Client: My target is the ribosomal silencing factor RsfS from Pelosinus: MSDTTKTLEEMIVAAAEDKKATDVVVLNVDGVSSVADFYVVCSAKSTIQVQAIADNIEDELKKQGIDLLHKEGHRQGRWILLDFGSGIAHIFVEEEREYYNLERLWGKARAMDSEEQLSENK

My starting nanobody is: QVQLVESGGGLVQAGGSLRLSCAASGSVSNLYVVGWYRQAPGKQRELVAAILLESSKLYADSVKGRFTLSRDNAKNTVYLQMNSLKPEDTAVYYCNVGSRGSYWGQGTQVTVSS

Modelled complex:
């Protein structure tokens, strides 16, 4: 593994990949969040794996002196949110990732104008 | 299927406040994503704020510090508290769920007079 100074986002990504998270994406959200600068979004096939990924992210960051501020959704394991302040990790079961598509939520807001114009110009 | 009803709009002087409500009905007692959007005359609809899961909140830069989301689980309702309103906040406000919400309600009109 990389053994030099890592950013918060690099540590989250590495910990997620260590537990075989898939479709790992970093989203810049500084234009829509007053607290967080980025999201790390990733997926897994099962709730057990989602929980394992979330636990590993939390544990690895704690080793680096970074405490979790807030955690939601861990019991169900379908969508777990880990809030580290400037960075937030989102770990989804694949079907929930597709359903709540956070990448498209913000893109939908900007792209919504284009899609609505296209629909209206039909 | 998610059904959301917006309310709480009205006419207010600049600097005033309004509280909008987004009430869920049907099978949506556990809304995981609620987004507030607005559309001003002659402008495209834009995301204003969103609440993710139970408590994670996001705000557009244009409303940071002035608008506040909250959730009342007993009433299955999400509120948008709008303070220090400006004429440029004049719009129809809508709530919607996630990227899969395809239904837009009537919205609630907010008009801020100078």
């Amino acid at each position: 593994m990389s053994d030099t100074t890592k950013t918060l986002e690099e540590m989250i990504v590495a910990a997620a990949e260590d537990k075989k998270a898939t479709d790992v994406v970093v989203l810049n959200v500084d234009g829509v969040s007053s607290v967080a600068d980025f999201y790390v979004v990733c997926s897994a096939k099962s709730t057990i794996q989602v929980q394992a990924i979330a636990d590993n992210i939390e544990d690895e960051l704690k080793k680096q002196g970074i405490d979790l501020l807030h955690k939601e959704g861990h019991r169900q394991g379908r969508w777990i949110l880990l809030d580290f302040g400037s960075g937030i990790a989102h770990i989804f079961v694949e079907e929930e990732r597709e359903y709540y598509n956070l990448e498209r939520l913000w893109g939908k807001a900007r792209a919504m104008d284009s899609e609505e114009q296209l629909s209206e110009n039909k | 299927q998610v059904q959301l009803v917006e309310s709480g709009g009205g006419l207010v002087q600049a600097g005033g406040s309004l509280r909008l409500s987004c009430a869920a009905s049907g099978s949506v007692s556990n809304l995981y994503v609620v987004g507030w959007y607005r559309q001003a005359p002659g402008k495209q609809r834009e995301l204003v704020a969103a609440i993710l899961l139970e408590s994670s909140k996001l705000y557009a830069d244009s409303v940071k510090g002035r608008f506040t989301l909250s959730r009342d689980n007993a009433k299955n309702t999400v509120y948008l508290q709008m303070n220090s309103l400006k004429p440029e906040d004049t719009a129809v406000y809508y709530c919607n769920v996630g990227s899969r919400g395809s239904y837009w309600g009537q919205g609630t009109q907010v008009t801020v007079s100078s």

How does it sit?

Consultant: Every structure and outcome here comes from computational prediction, with nothing measured in an assay. Numbering is sequential along each chain, without an antibody scheme.

The binder's CDR2 lies across the target's sheet, with L52 and L53 against W79, and E54 and S55 hydrogen bonding to E72. In CDR1, Y32 and V33 meet the target's W79 and Y100, while CDR3 reaches its Y99 and R104. Each variant is compared with the parent sequence, the best design so far.

Client: What about G to Q at position 98 in CDR3? The glycine only grazes the target's L105.

Consultant: Computed binding goes up, and this becomes the parent sequence. The pose shifts and Q98 rests on the target's Y100, probably adding contact that glycine cannot offer, although the binder's S99 leaves R104.

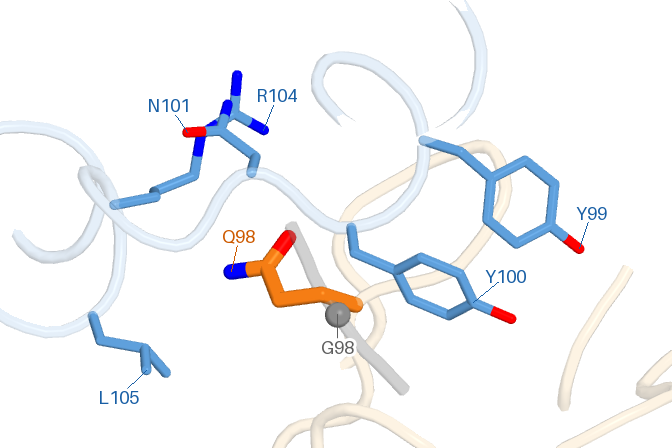
G to Q at position 98 near the target's Y100 and L105, with the old side chain gray, the new one orange and target residues blue. Only one of the repeated predictions is pictured each time, with dashes for its possible hydrogen bonds; the text follows the consensus of the predictions, so the two can differ.

Client: Take V to A at position 33, L to E at 53 and S to A at 99. V33 touches the target's W79, Y100 and L102, L53 its E72, W79 and L81, and S99 skims Y99 and Y100.

Consultant: The predicted effect is strongly negative, and no reliable binding mode emerges. Trimming V33 and placing an acid beside the target's E72 are both plausible causes.

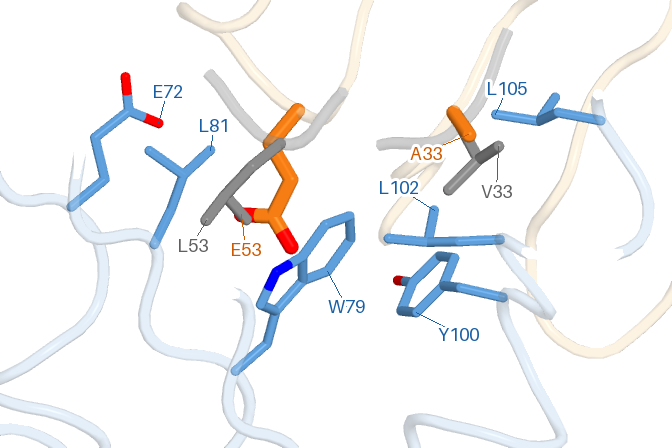
L to E at 53 and V to A at 33, laid onto the parent pose near the target's E72, W79 and Y100.

Client: And Y to T at position 59, where the CDR2 tyrosine brushes the target's S34?

Consultant: Computed binding is essentially unchanged, so the parent sequence stays. T59 pairs backbone to backbone with the target's S33, suggesting that the ring is dispensable.

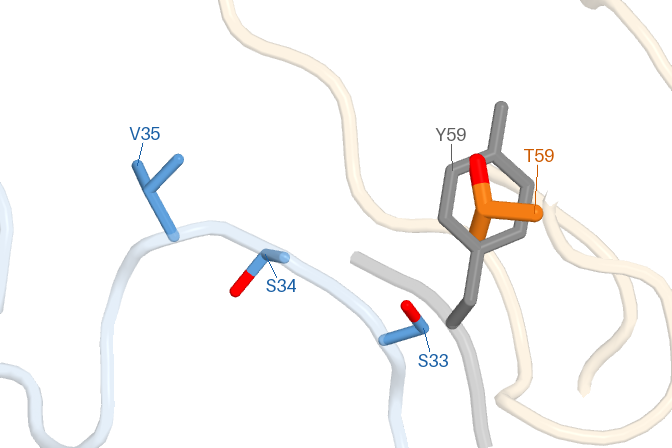
Y to T at 59 beside the target's S33, S34 and V35.

Client: Consider L to R at position 53, E to R at 54 and S to A at 56. L53 and E54 both contact the target's E72, and S56 is loosely near its Y39, E72, L81 and I88.

Consultant: This variant is heavily disfavored by the calculation and cannot be placed with confidence. Adjacent arginines might crowd or repel each other, but no single swap can be blamed.

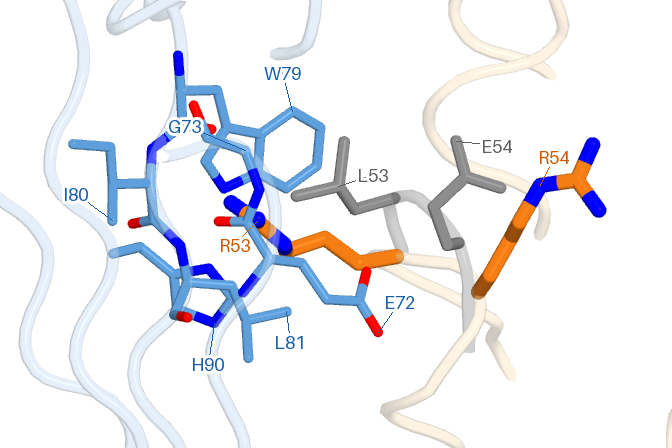
L to R at 53 and E to R at 54, laid onto the parent pose near the target's E72 and W79.

Client: What of E to R at position 54, S to K at 55 and S to M at 99? The first two hydrogen bond to the target's E72, while S99 makes little contact.

Consultant: It is expected to be a much weaker binder, again without a trustworthy pose. Both variants with R54 fare badly, which casts suspicion on it, though neither isolates it.

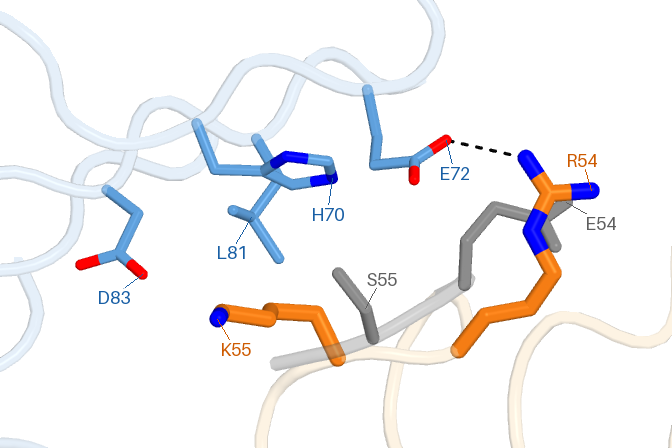
S to K at 55 and E to R at 54 near the target's H70, E72 and D83.

Client: How about L to R at position 52 with S to M at 56? L52 lies against the target's Y39, W79 and L102, and S56 has only glancing contacts.

Consultant: Computed binding goes down. The nanobody adopts a different pose, where R52 forms a salt bridge with the target's D83 and M56 just reaches L69. The hydrophobic patch around L52 probably accommodates a charge poorly.

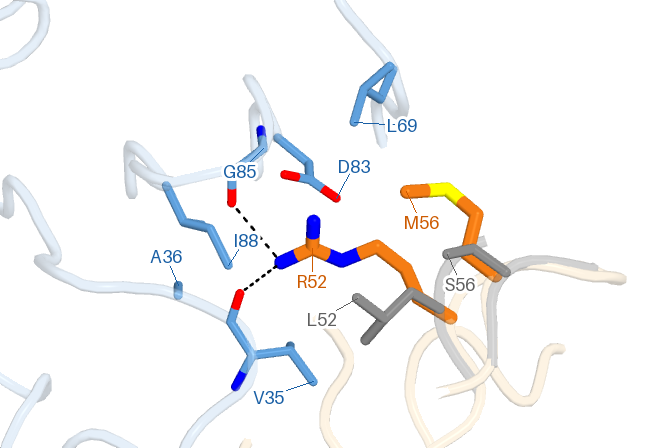
L to R at 52 and S to M at 56 near the target's V35, L69 and D83, with the old binder laid onto the new pose.

Client: Suppose we make L to I at position 53, S to M at 56 and L to F at 58. L53 spans the target's E72, W79 and L81, S56 is loosely engaged, and L58 skims Y39 and W106.

Consultant: The predicted effect is negative. M56 gains the target's L81 and I88, and F58 its V32 and W106, but I53 lacks the E72 contact. Extra hydrophobic contact apparently does not suffice.

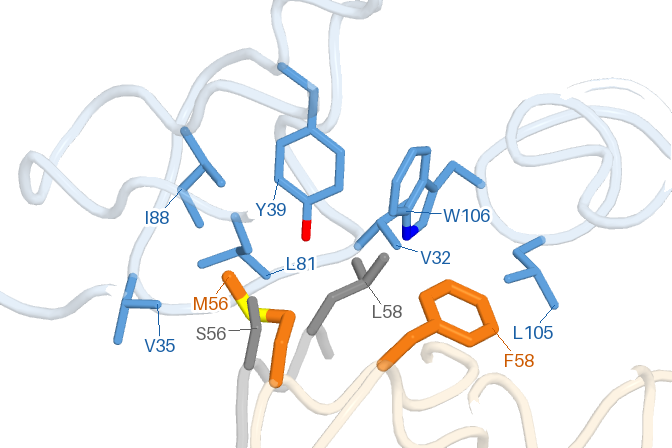
L to F at 58 and S to M at 56 near the target's V32, L81, I88 and W106.

Client: And L to F at position 53 alone, against the same E72, W79 and L81 of the target?

Consultant: Computed binding drops sharply, leaving no dependable pose. A rigid, wide ring may not fit where leucine does.

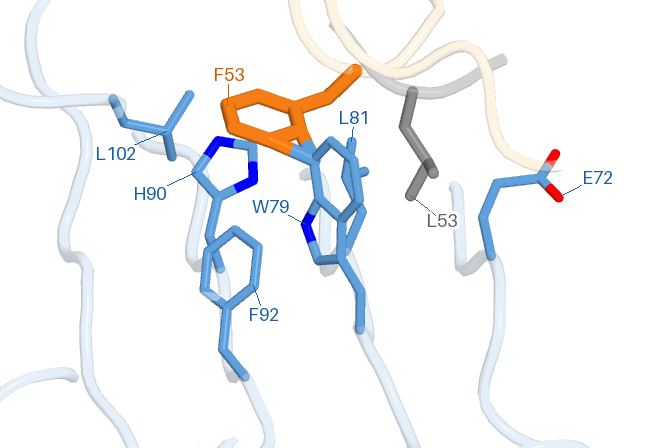
L to F at 53 near the target's E72, W79 and L81.

Client: Take S to I at position 55, K to T at 57 and Y to S at 59. S55 hydrogen bonds to the target's E72, and the other two graze S34.

Consultant: The predicted effect is about neutral, and the swaps are not kept. In a shifted pose, I55 meets the target's H70, L81 and D83, while T57 and S59 make backbone hydrogen bonds to its S33 and V32, respectively. Losing the serine's bonds and the binder's R100 contact with Y99 may offset these gains.

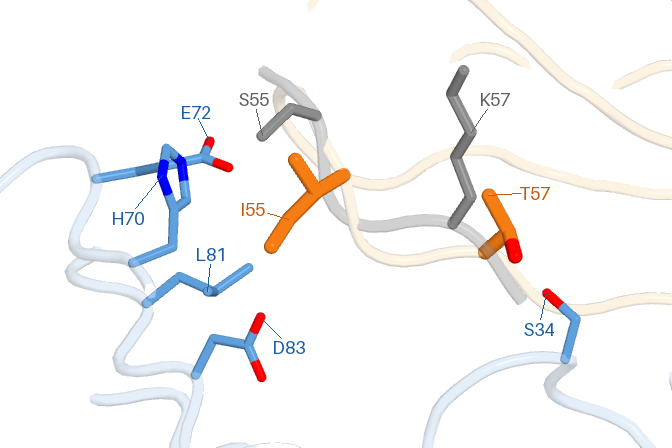
S to I at 55 and K to T at 57 near the target's S34, H70 and L81.

Client: What about L to R at position 53, S to I at 55 and S to D at 56? L53 covers the target's E72, W79 and L81, S55 bonds to E72, and S56 hardly engages.

Consultant: This variant is favored by the calculation and becomes the parent sequence. The pose shifts, and R53 keeps the leucine's contacts while adding a salt bridge to the target's E72 and a hydrogen bond to the W79 backbone. I55 rests on the target's H70, L81 and D83, and D56 hydrogen bonds to its S33, S34 and Y39. The three seem complementary, so they share the credit.

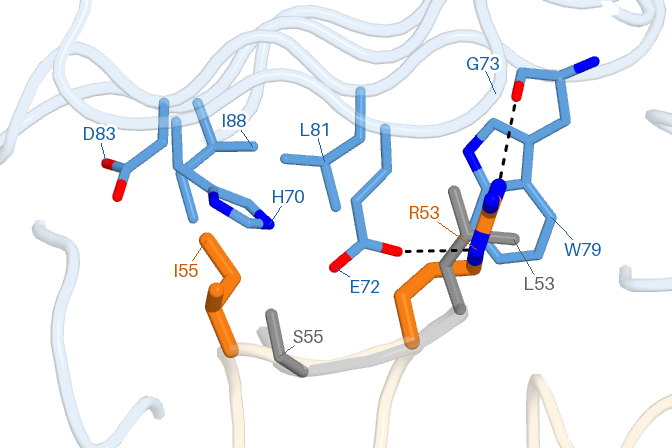
L to R at 53 and S to I at 55 near the target's H70, E72, W79 and L81.

Client: Then Y to W at position 32, where the tyrosine leans on the target's W79 and Y100?

Consultant: Computed binding holds about level, so the tyrosine stays. Tryptophan touches the same pair, and its larger ring seems to add nothing.

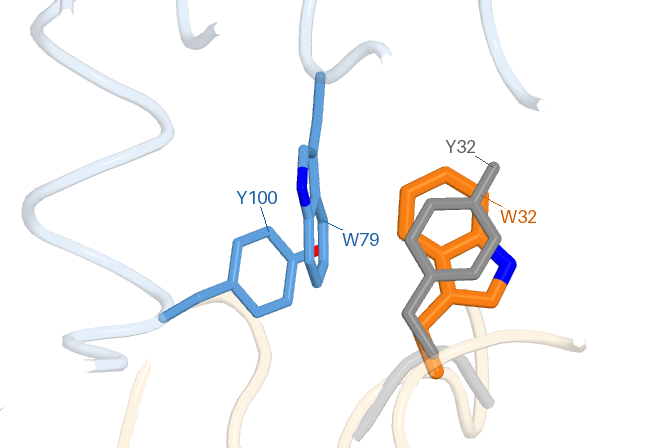
Y to W at 32 beside the target's W79 and Y100.

Client: Consider Y to N at position 32, K to T at 57 and S to G at 99. Y32 touches that aromatic pair, K57 now binds the target's S34 through its backbone, and S99 skims Y99 and Y100.

Consultant: It is expected to be a stronger binder, and all three swaps carry forward. N32 hydrogen bonds to the target's Y100, T57 adds a side-chain bond to S34, and G99 remains peripheral. The new polar contacts probably help, though their shares are unknown.

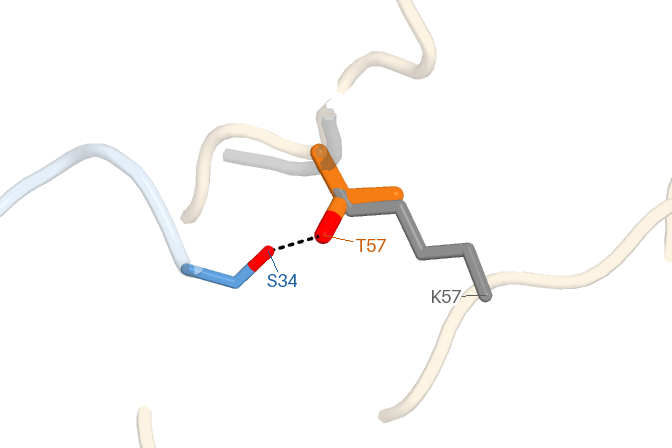
K to T at 57 beside the target's S34.

Client: How does R to N at position 53 fare? The arginine bridges to the target's E72 and lies along W79 and L81.

Consultant: The predicted effect is large and negative. N53 only brushes E72, and the binder's T57 loses its side-chain bond to the target's S34. Asparagine presumably lacks the reach and charge to substitute.

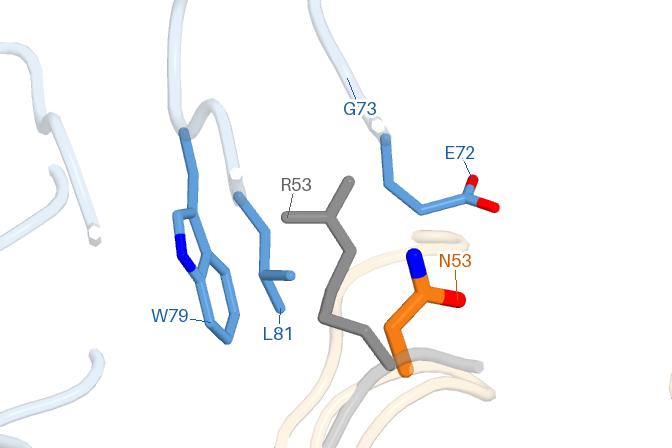
R to N at 53 near the target's E72, W79 and L81.

Client: What of V to G at position 33, L to V at 58 and Y to F at 59? V33 contacts the target's W79 and Y100, L58 its V32, S33 and L105, and Y59 pairs with its V32 backbone.

Consultant: Computed binding goes far down, with no credible pose. Position 59 tolerates smaller residues in other variants, so lost hydrophobic bulk at 33 or 58 is the likelier cause.

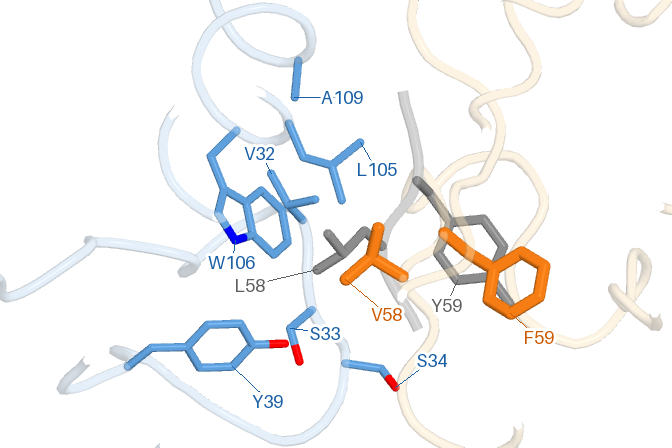
L to V at 58 and Y to F at 59 near the target's V32, S33 and L105.

Client: And V to T at position 33 with D to N at 56? V33 sits on the target's W79 and Y100, and D56 hydrogen bonds to its S33, S34 and Y39.

Consultant: The calculation strongly disfavors this pair and finds no convincing placement. Both swaps preserve shape, so chemistry probably matters: threonine puts a hydroxyl against aromatic rings, and asparagine removes a charged acceptor. Either could be responsible.

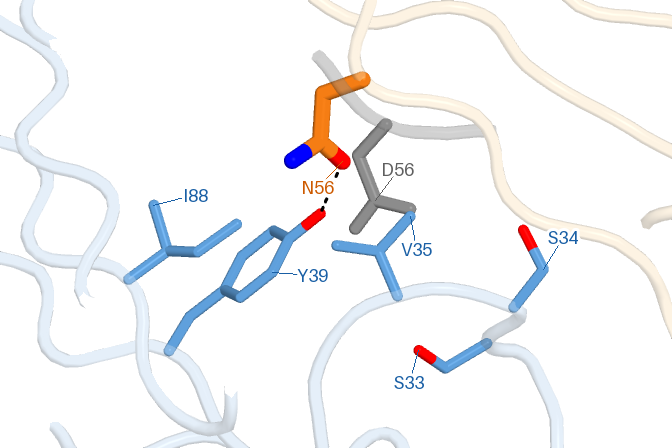
D to N at 56 near the target's S33, S34 and Y39.

Client: Take N to K at position 32, I to A at 55 and L to M at 58. N32 bonds to the target's Y100, I55 covers its H70, E72 and L81, and L58 meets its V32, S33 and L105.

Consultant: A far weaker binder is expected. The pose shifts: K32 lacks the Y100 hydrogen bond, A55 retains only L81, and M58 moves to the target's V32 and W106. The binder's D56 also loses a bond to S34, suggesting a general loosening.

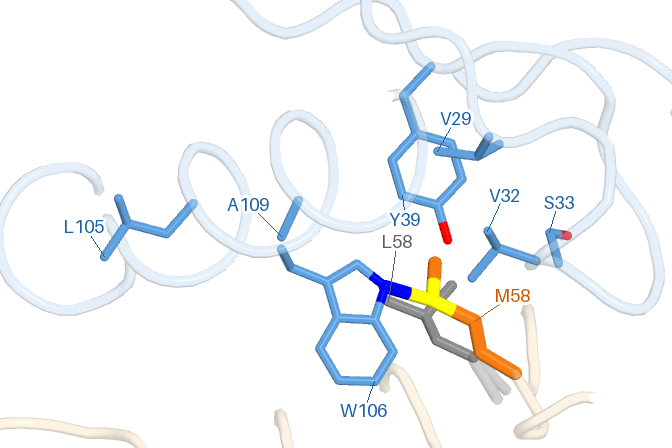
L to M at 58 near the target's V32, L105 and W106.

Client: What about R to G at position 53, removing the side chain that meets the target's E72, W79 and L81?

Consultant: Computed binding goes down, though less than with asparagine. G53 scarcely reaches E72, while the binder's L31 moves onto the target's E72 and W79, perhaps partly compensating. Both single swaps point to arginine's value here.

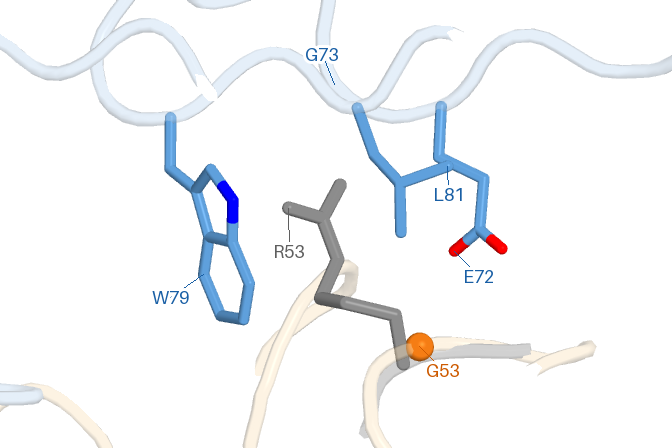
R to G at 53 near the target's E72, W79 and L81.

Client: And L to I at position 52 with Y to S at 59? L52 touches the target's Y39, L102 and L105, and Y59 pairs with its V32 backbone.

Consultant: The predicted effect is positive, so both are kept. I52 rests on the target's W79, S59 preserves the backbone pairing, and the binder's N30 gains a hydrogen bond to Y100. Isoleucine may fit better, but the contacts do not settle which swap helps.

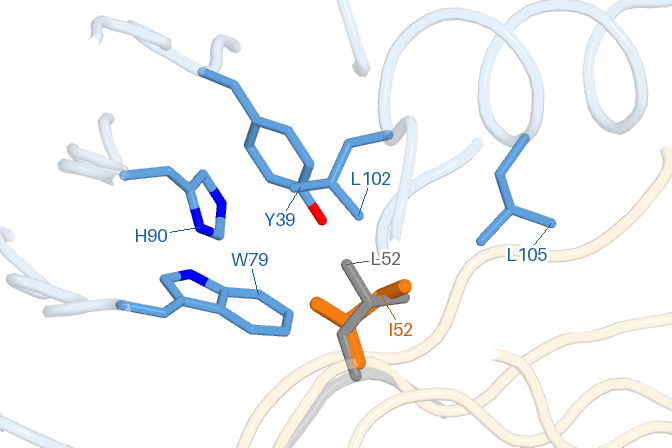
L to I at 52 near the target's Y39, W79, L102 and L105.

Client: Which design is best overall?

Consultant: That last variant, which has a confidently modelled interface and is expected to bind far more strongly than the start: QVQLVESGGGLVQAGGSLRLSCAASGSVSNLNVVGWYRQAPGKQRELVAAIIREIDTLSADSVKGRFTLSRDNAKNTVYLQMNSLKPEDTAVYYCNVQGRGSYWGQGTQVTVSS

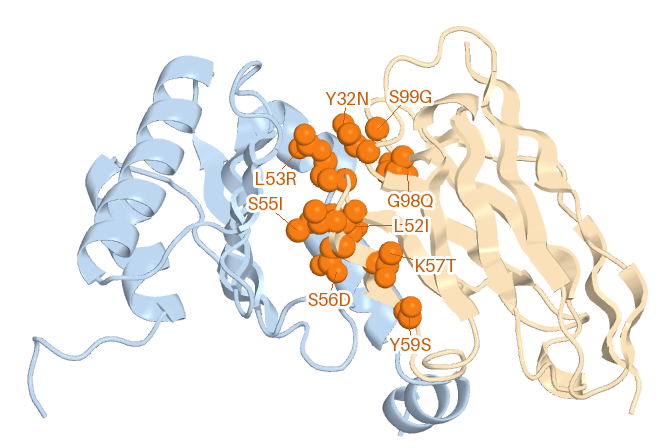
The whole final complex, with the target pale blue, the binder pale orange and side chains that differ from the start as orange spheres.

Client: So what does this target want?

Consultant: The predictions favor an interface carried by CDR2. The clearest preference is arginine at binder position 53, pairing with the target's E72 and lying along W79 and L81. Evidence from combined swaps supports isoleucine at 52 and 55 against the sheet, valine at 33 against W79 and Y100, and leucine at 58 against L105. It also supports aspartate at 56 and threonine at 57 for hydrogen bonding to the target's loop around S34. Asparagine at 32 and glutamine at 98 suit the target's Y99 and Y100, while position 59 seems to need mainly its backbone.

The calculations argue against phenylalanine, asparagine or glycine at 53. With less certainty, they discourage arginine at 52 or 54, a smaller or polar residue at 33, and trimming 55 or 58.